Nanobody mutations at a site on a Campylobacter DUF4102 domain-containing protein

This site on the Campylobacter DUF4102 domain-containing protein mixes nonpolar valine, proline and phenylalanine side chains with lysines and small polar groups, many on loops. A binder has to cover the former without stripping water from the latter and leaving them unpaired.

Target sequence: MLTQKDIVNISPKDKKFLISDSDNLFVLVYPSGKKSFVFDCKDPKTRKLKRITLGQFPQISIKEARDKKMR

Starting nanobody sequence: QVQLVESGGGLVQAGGSLRLSCAASGFTVSDYVMHWYRQAPGKEREWVAAIEYGRGSTHYADSVKGRFTISRDNAKNTVYLQMNSLKPEDTAVYYCNVQILDSSGKALDYWGQGTQVTVSS

Predicted complex (target, then binder):
């Protein structure tokens, strides 16, 4: 699982990429330096995978992102 | 108070060189990952280079690799970007950036005011 320290130490790359925290919770890192918490889940109606944006680091913490995932 | 002040930008002909400086205060640059970003008019900001805390491993975007060098001078608490073989597409405002974790574990994101680099053909 990621810490706040781990996330501040992530450097961007030329293309966006994911770093896993826990079951289906990721940090999506953009070339702009933007770091978004995303959650991959199945839509209960369509049964298709979808990605929900929970918020952006550092405006929300990794703990807040985990809390939002659990709702 | 954390501050980042960029300098060293200017007008230069293609093929030329510039060295940018990022003078930091309120923290020690070798304790954090330091970044350079740039933003051209009408485009999203893009990452350029990073220097890691501690021993100072460096990383570069593919578009600048081999032409730009990030470095730091710990005695001056300053980060540099040496830009060689400049191209018109390097024209942008260049920003230095740091993310710092406070004593309570809250992350804070700091940016300088930027310095303009203009590369003429």
């Amino acid at each position: 699982m990621l810490t706040q320290k781990d996330i501040v130490n992530i450097s961007p790359k030329d293309k966006k990429f994911l770093i896993s925290d826990s079951d289906n919770l990721f940090v999506l890192v953009y070339p702009s330096g933007k770091k978004s918490f995303v959650f991959d889940c199945k839509d209960p109606k369509t049964r298709k995978l979808k990605r929900i944006t929970l918020g952006q680091f550092p405006q929300i913490s990794i703990k807040e992102a985990r809390d939002k995932k659990m709702r | 108070q954390v501050q980042l002040v960029e300098s060293g930008g200017g007008l230069v002909q293609a093929g030329g060189s510039l060295r940018l400086s990022c003078a930091a205060s309120g923290f020690t640059v070798s304790d954090y990952v330091m970044h350079w970003y740039r933003q051209a008019p009408g485009k999203e900001r893009e990452w350029v280079a990073a220097i890691e805390y501690g021993r100072g491993s460096t990383h570069y975007a593919d578009s600048v690799k081999g032409r730009f060098t990030i470095s730091r001078d710990n005695a001056k608490n300053t980060v540099y970007l040496q830009m060689n073989s400049l191209k018109p597409e390097d024209t942008a405002v260049y920003y230095c950036n740091v993310q710092i974790l406070d004593s309570s574990g809250k992350a804070l994101d700091y940016w300088g005011q930027g310095t303009q680099v203009t590369v003429s053909s």

All structures and binding effects described here are computed, not measured. Numbering is sequential along each chain, not by an antibody scheme. Every mutation is in the binder and is made on the baseline, the best design so far.

The first mutant combines Y53D, Q99I, G105D and D109M. Originally, Y53 touches target N9, Q99 touches target V8 and hydrogen-bonds to K35, G105 makes a backbone hydrogen bond to target Q4, and D109 rests against target P58. Predicted binding strength seems level with the baseline, which stays. I99 adds target F57 but loses the K35 bond, D105 adds packing with Q4, and D53 only grazes the target, so gains and losses may cancel.

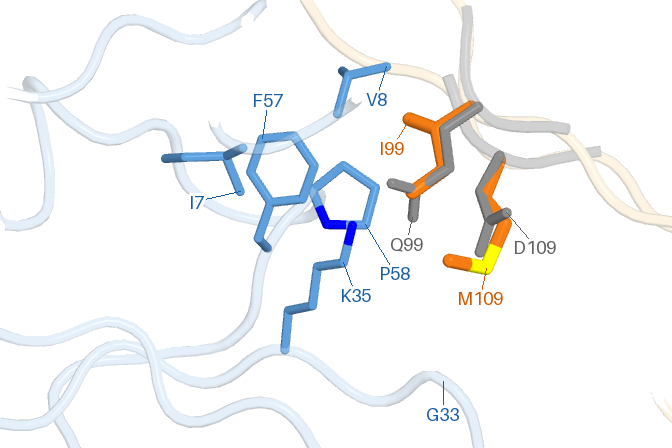
Q99I and D109M near target V8, K35, F57 and P58, with old side chains gray, new ones orange and target residues blue. In every panel, a dashed line is a polar contact in that particular model; a bond that most other predictions lack is treated as absent in the text.

H35Q replaces a CDR1 histidine that lies against target S11. In short, the prediction is much worse. No reliable binding arrangement emerges, suggesting that a flexible amide cannot stand in for the ring.

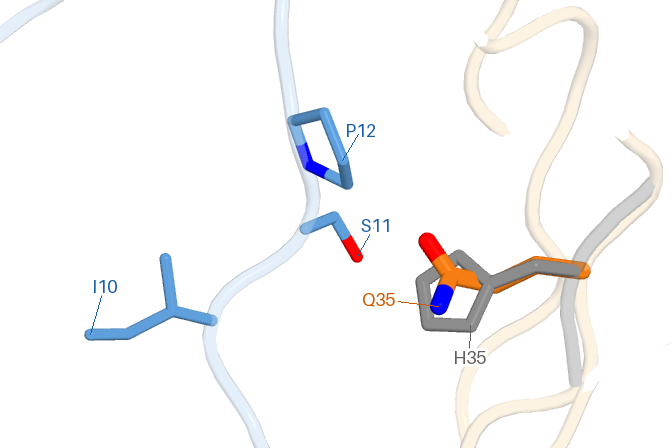
H35Q overlaid on the baseline pose near target S11 and P12.

Y32N and S103D, at positions without steady target contact, accompany Q99I and G105D, at positions facing target V8, K35 and Q4. The modelled grip is far looser than before. The mutant cannot be placed with confidence, and no single mutation can be blamed.

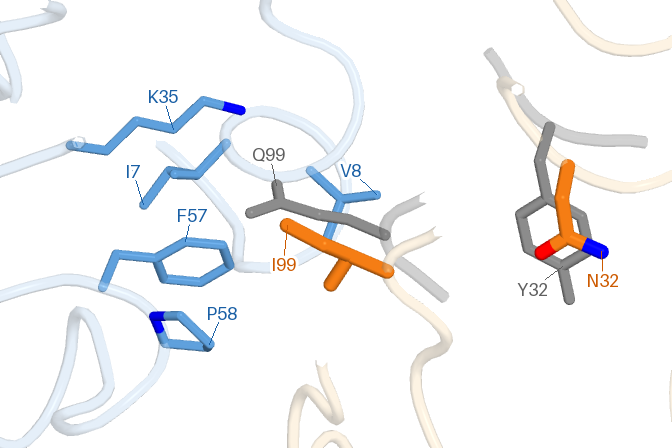
Q99I and Y32N, with target V8, K35 and F57.

A50T enlarges a CDR2 alanine that only brushes target S11. Computed binding strength is higher than for the baseline, and A50T is carried forward. Threonine settles against S11, probably because its branched side chain fills a gap that the methyl group leaves open.

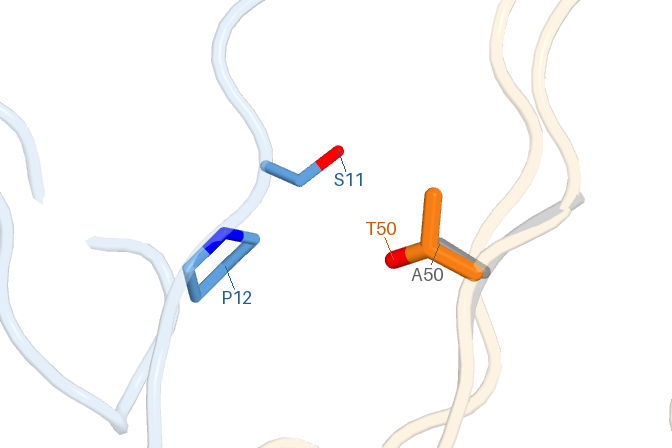
A50T beside target S11 and P12.

D109M alone removes a CDR3 charge next to target P58. In a word, the prediction is worse. Methionine leaves P58 and merely skims target G33, so lost packing is a likely cause.

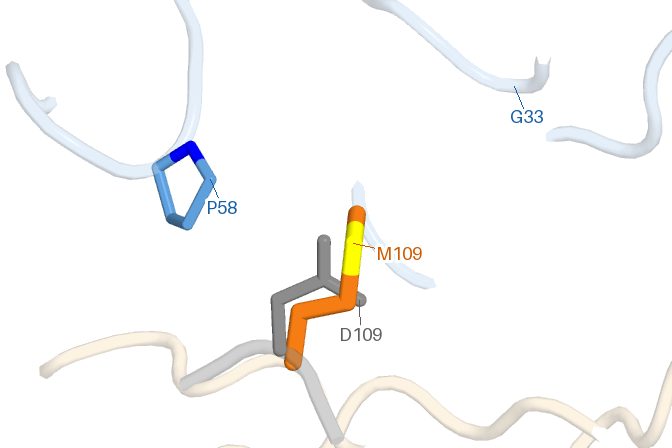
D109M with target G33 and P58.

Q99I alone replaces a CDR3 glutamine that now touches target V8 and F57 and hydrogen-bonds to K35. The expected grip is looser than before. Isoleucine keeps both nonpolar contacts, but its side chain cannot bond to the lysine, which plausibly explains the loss in this background.

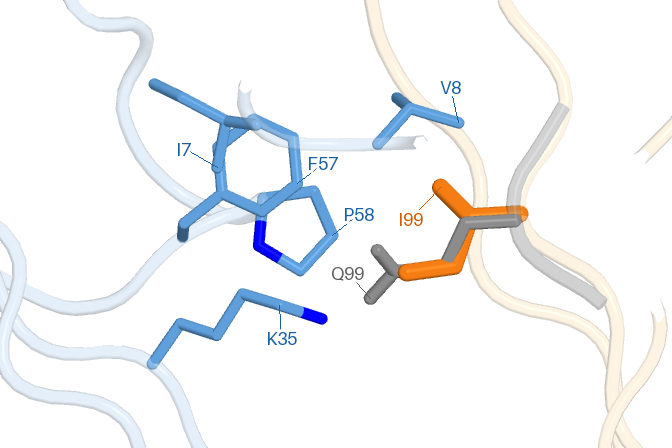
Q99I among target V8, K35 and F57.

H35S shortens the histidine that meets target S11. Predicted binding strength is far lower than for the baseline. The complex has no dependable geometry, again suggesting that polarity does not replace the ring's packing.

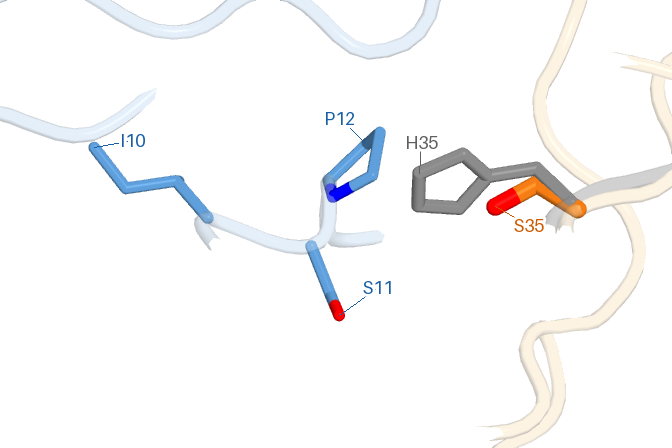
H35S overlaid on the baseline pose near target S11 and P12.

G105H adds a side chain to the CDR3 glycine whose backbone bonds to target Q4. The computed verdict is much worse. No convincing complex forms, perhaps because this version of the loop accommodates a bulky residue poorly.

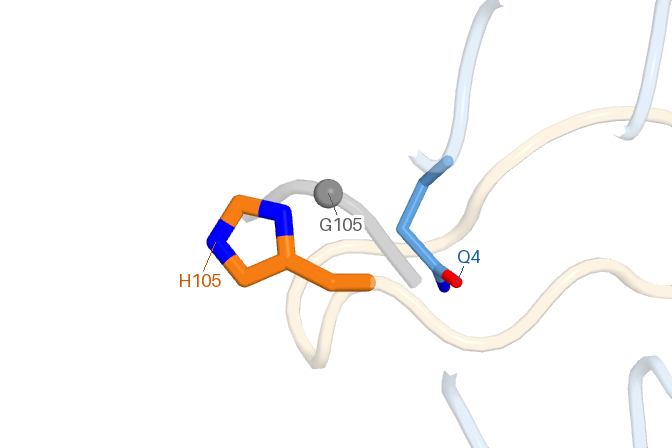
G105H overlaid on the baseline pose beside target Q4.

H35N, Q99D, L101E and D109W together alter residues touching target S11, the V8/K35/F57 patch, Q4/K5 and P58, respectively. The modelled grip is far looser. The binder's position becomes uncertain, and although losing the histidine ring may contribute, the effects cannot be separated.

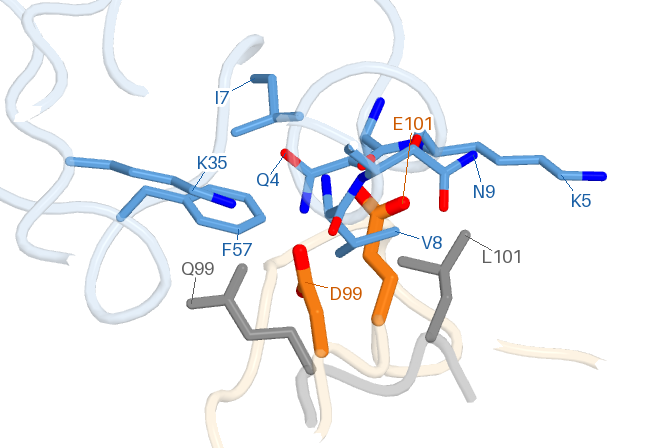
Q99D and L101E overlaid on the baseline pose near target K5, V8 and K35.

V33N, Q99I, K106T and A107P come as a set. V33 touches target N9, Q99 and A107 share target F57, and K106 has no steady partner. Expected binding strength falls far below the baseline. There are no trustworthy contacts to interpret, though proline could distort CDR3.

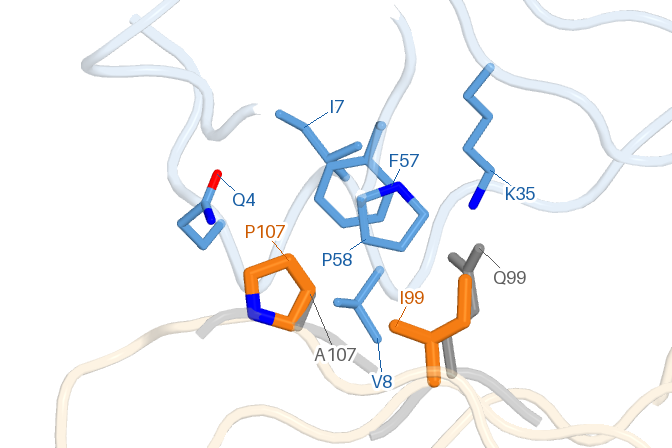
Q99I and A107P with target V8, K35 and F57.

V33D puts a charge by target N9, while Q99W, L101Y and A107F put aromatic rings at positions facing target Q4, K5, V8, K35 and F57. In brief, the prediction is much worse. The mutant finds no clear docking position, possibly because three larger side chains crowd the interface.

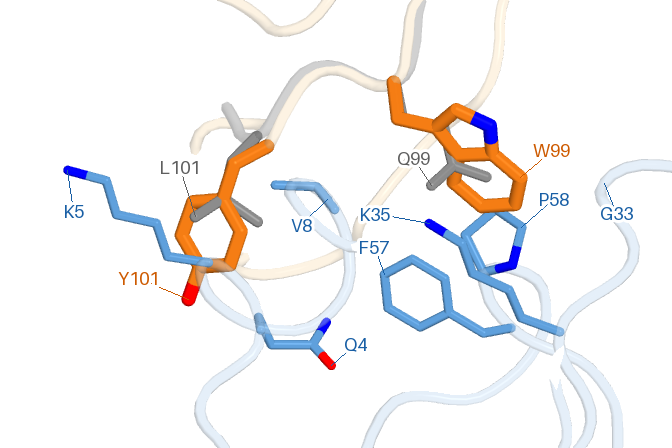
Q99W and L101Y overlaid on the baseline pose near target K5, V8 and F57.

Q99D alone substitutes an acid for the glutamine bonded to target K35. The predicted grip is far looser, with no well-defined complex. Despite the nearby positive charge, aspartate may be too short to pair well and costly to bury against target V8 and F57.

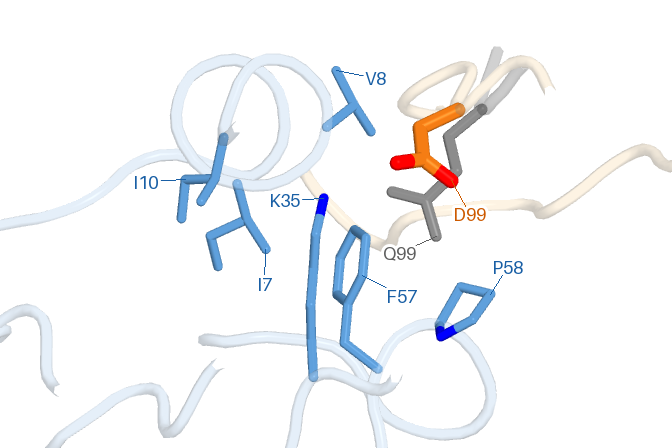
Q99D overlaid on the baseline pose near target V8, K35 and F57.

Q99I, G105D, L108T and D109M all fall in CDR3. L108 has no steady target contact, while the other three meet the target's V8/K35/F57 patch, Q4 and P58. Computed binding strength is higher, and all four join A50T in the baseline. I99 covers V8 and F57 without the K35 bond, D105 adds packing to its backbone bond with Q4, M109 stays on P58, and T108 still lacks a partner. Since Q99I and D109M each hurt alone, their effects appear to depend on the surrounding loop, and no one mutation earns the credit.

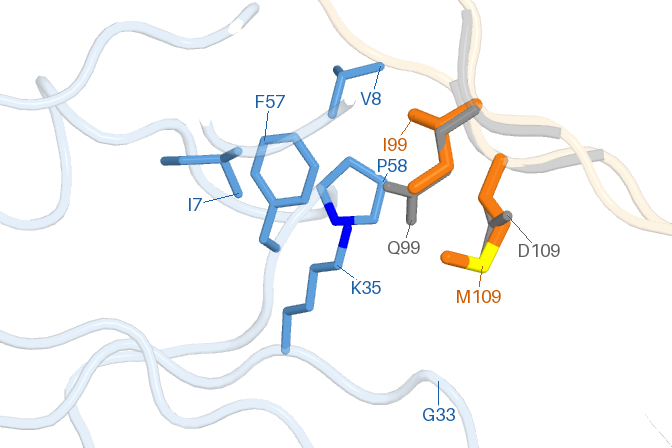
Q99I and D109M with target V8, K35, F57 and P58.

D105H replaces the new aspartate lying against target Q4. In a word, the prediction is worse. Histidine retains the backbone hydrogen bond but loses the packing, suggesting that the smaller aspartate fits here more closely.

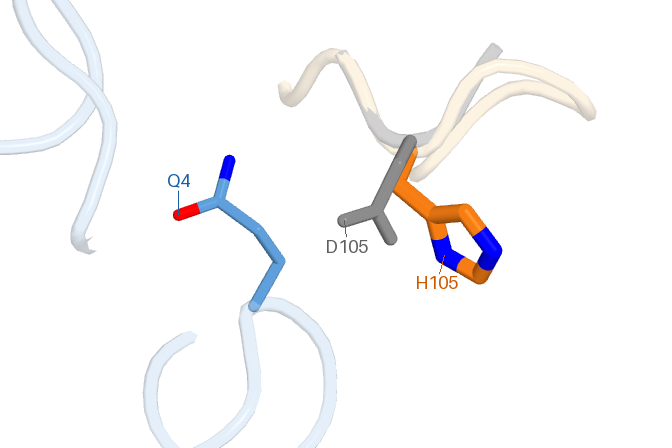
D105H beside target Q4.

L101F changes the CDR3 leucine resting on Q4 and K5 of the target helix. The modelled grip is far looser than before. No reliable placement remains, and the larger, rigid ring probably fits this helical surface poorly.

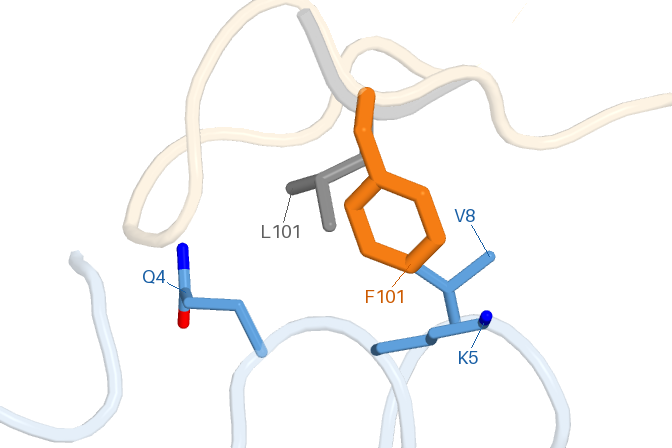
L101F overlaid on the baseline pose near target Q4, K5 and V8.

T50A, I99V and M109E alter residues touching target S11, V8/F57 and P58, while the accompanying R55G removes an arginine without steady contact. Predicted binding strength is far lower than for the baseline. V99 and E109 keep their partners and binder Y53 gains a hydrogen bond to target N9, but A50 scarcely reaches S11. That loss may account for part of the decline.

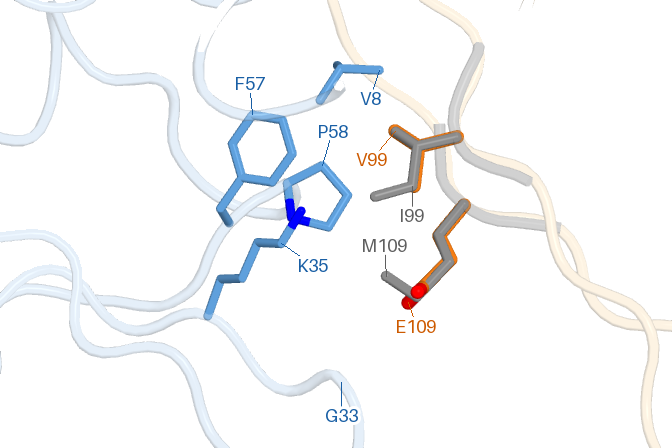
I99V and M109E with target V8, F57 and P58.

T50A and D105G restore starting residues opposite target S11 and Q4, together with Y53R, where tyrosine grazes target N9, and S57T, which has no steady contact to disturb. The computed verdict is much worse. Packing thins at S11 and Q4, and R53 approaches target K5, where the two positive charges probably repel.

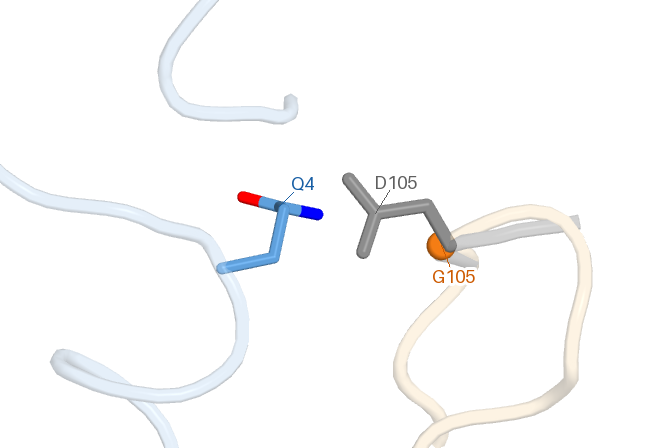
D105G beside target Q4.

H35Y exchanges the ring against target S11 for a larger one. The expected grip is looser than before. Yet tyrosine touches target S11 and P12 and hydrogen-bonds to the backbone of V8 and I10, while binder T50 gains a bond to S11. These contacts do not explain the decline.

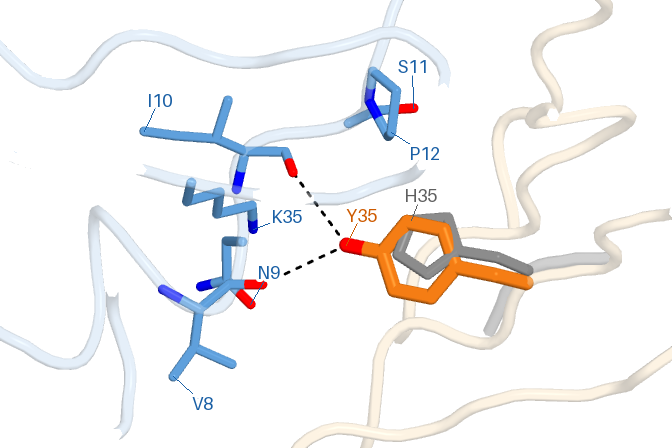
H35Y among target V8, I10, S11 and P12.

T50A, I99Q, D105G and M109E change the residues on target S11, V8/F57, Q4 and P58. Predicted binding strength is far below the baseline. Q99 regains its bond to target K35, E109 keeps P58, and binder L101 picks up V8. These apparently fail to offset reduced packing at S11 and Q4, or the charge returning beside P58.

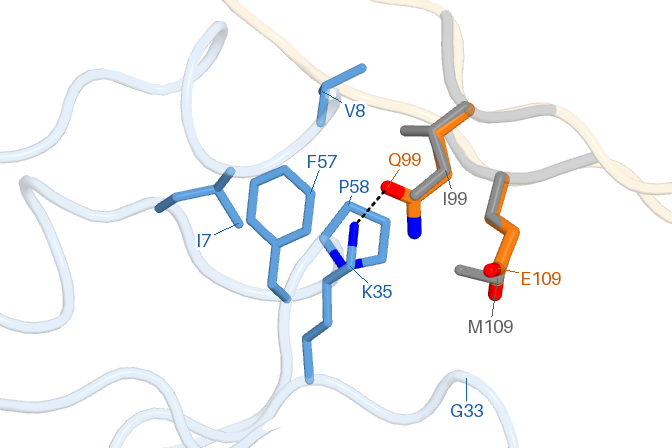
I99Q and M109E with target V8, K35, F57 and P58.

The best design overall carries A50T, Q99I, G105D, L108T and D109M. It is predicted to bind far better than the starting nanobody, with moderate confidence in its modelled interface.

Final sequence: QVQLVESGGGLVQAGGSLRLSCAASGFTVSDYVMHWYRQAPGKEREWVATIEYGRGSTHYADSVKGRFTISRDNAKNTVYLQMNSLKPEDTAVYYCNVIILDSSDKATMYWGQGTQVTVSS

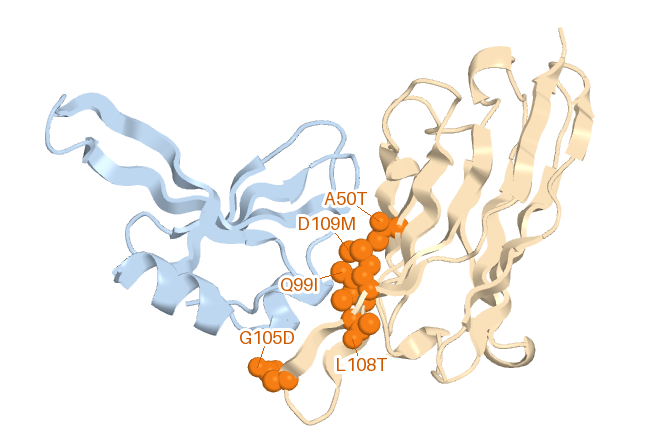
The final complex, with the target pale blue, the binder pale orange and side chains that differ from the start as orange spheres.

The predictions favor a binder that spans the target's helix and loops with closely fitting, moderately sized side chains. In the framework, Y37 and W47 cover target P12 and its surroundings, R45 bonds to the backbone of target S32, and D62 makes a backbone bond to target D14 despite their like charges. These four positions remain untested by mutation. At target S11, the preferred binder residues are histidine at 35 and threonine at 50. Binder V33 and L101 provide aliphatic contacts with the helix.

In CDR3, the predictions favor I99, D105, T108 and M109 as a group, with A107 retained. This places nonpolar side chains against target V8, F57 and P58 and a compact polar one against Q4, whereas without the accompanying mutations glutamine is preferred at 99 and aspartate at 109. The predictions argue against the tested replacements of H35, aspartate at 99, aromatic rings at 101 and histidine at 105, and they show that extra hydrogen bonds alone need not improve a design.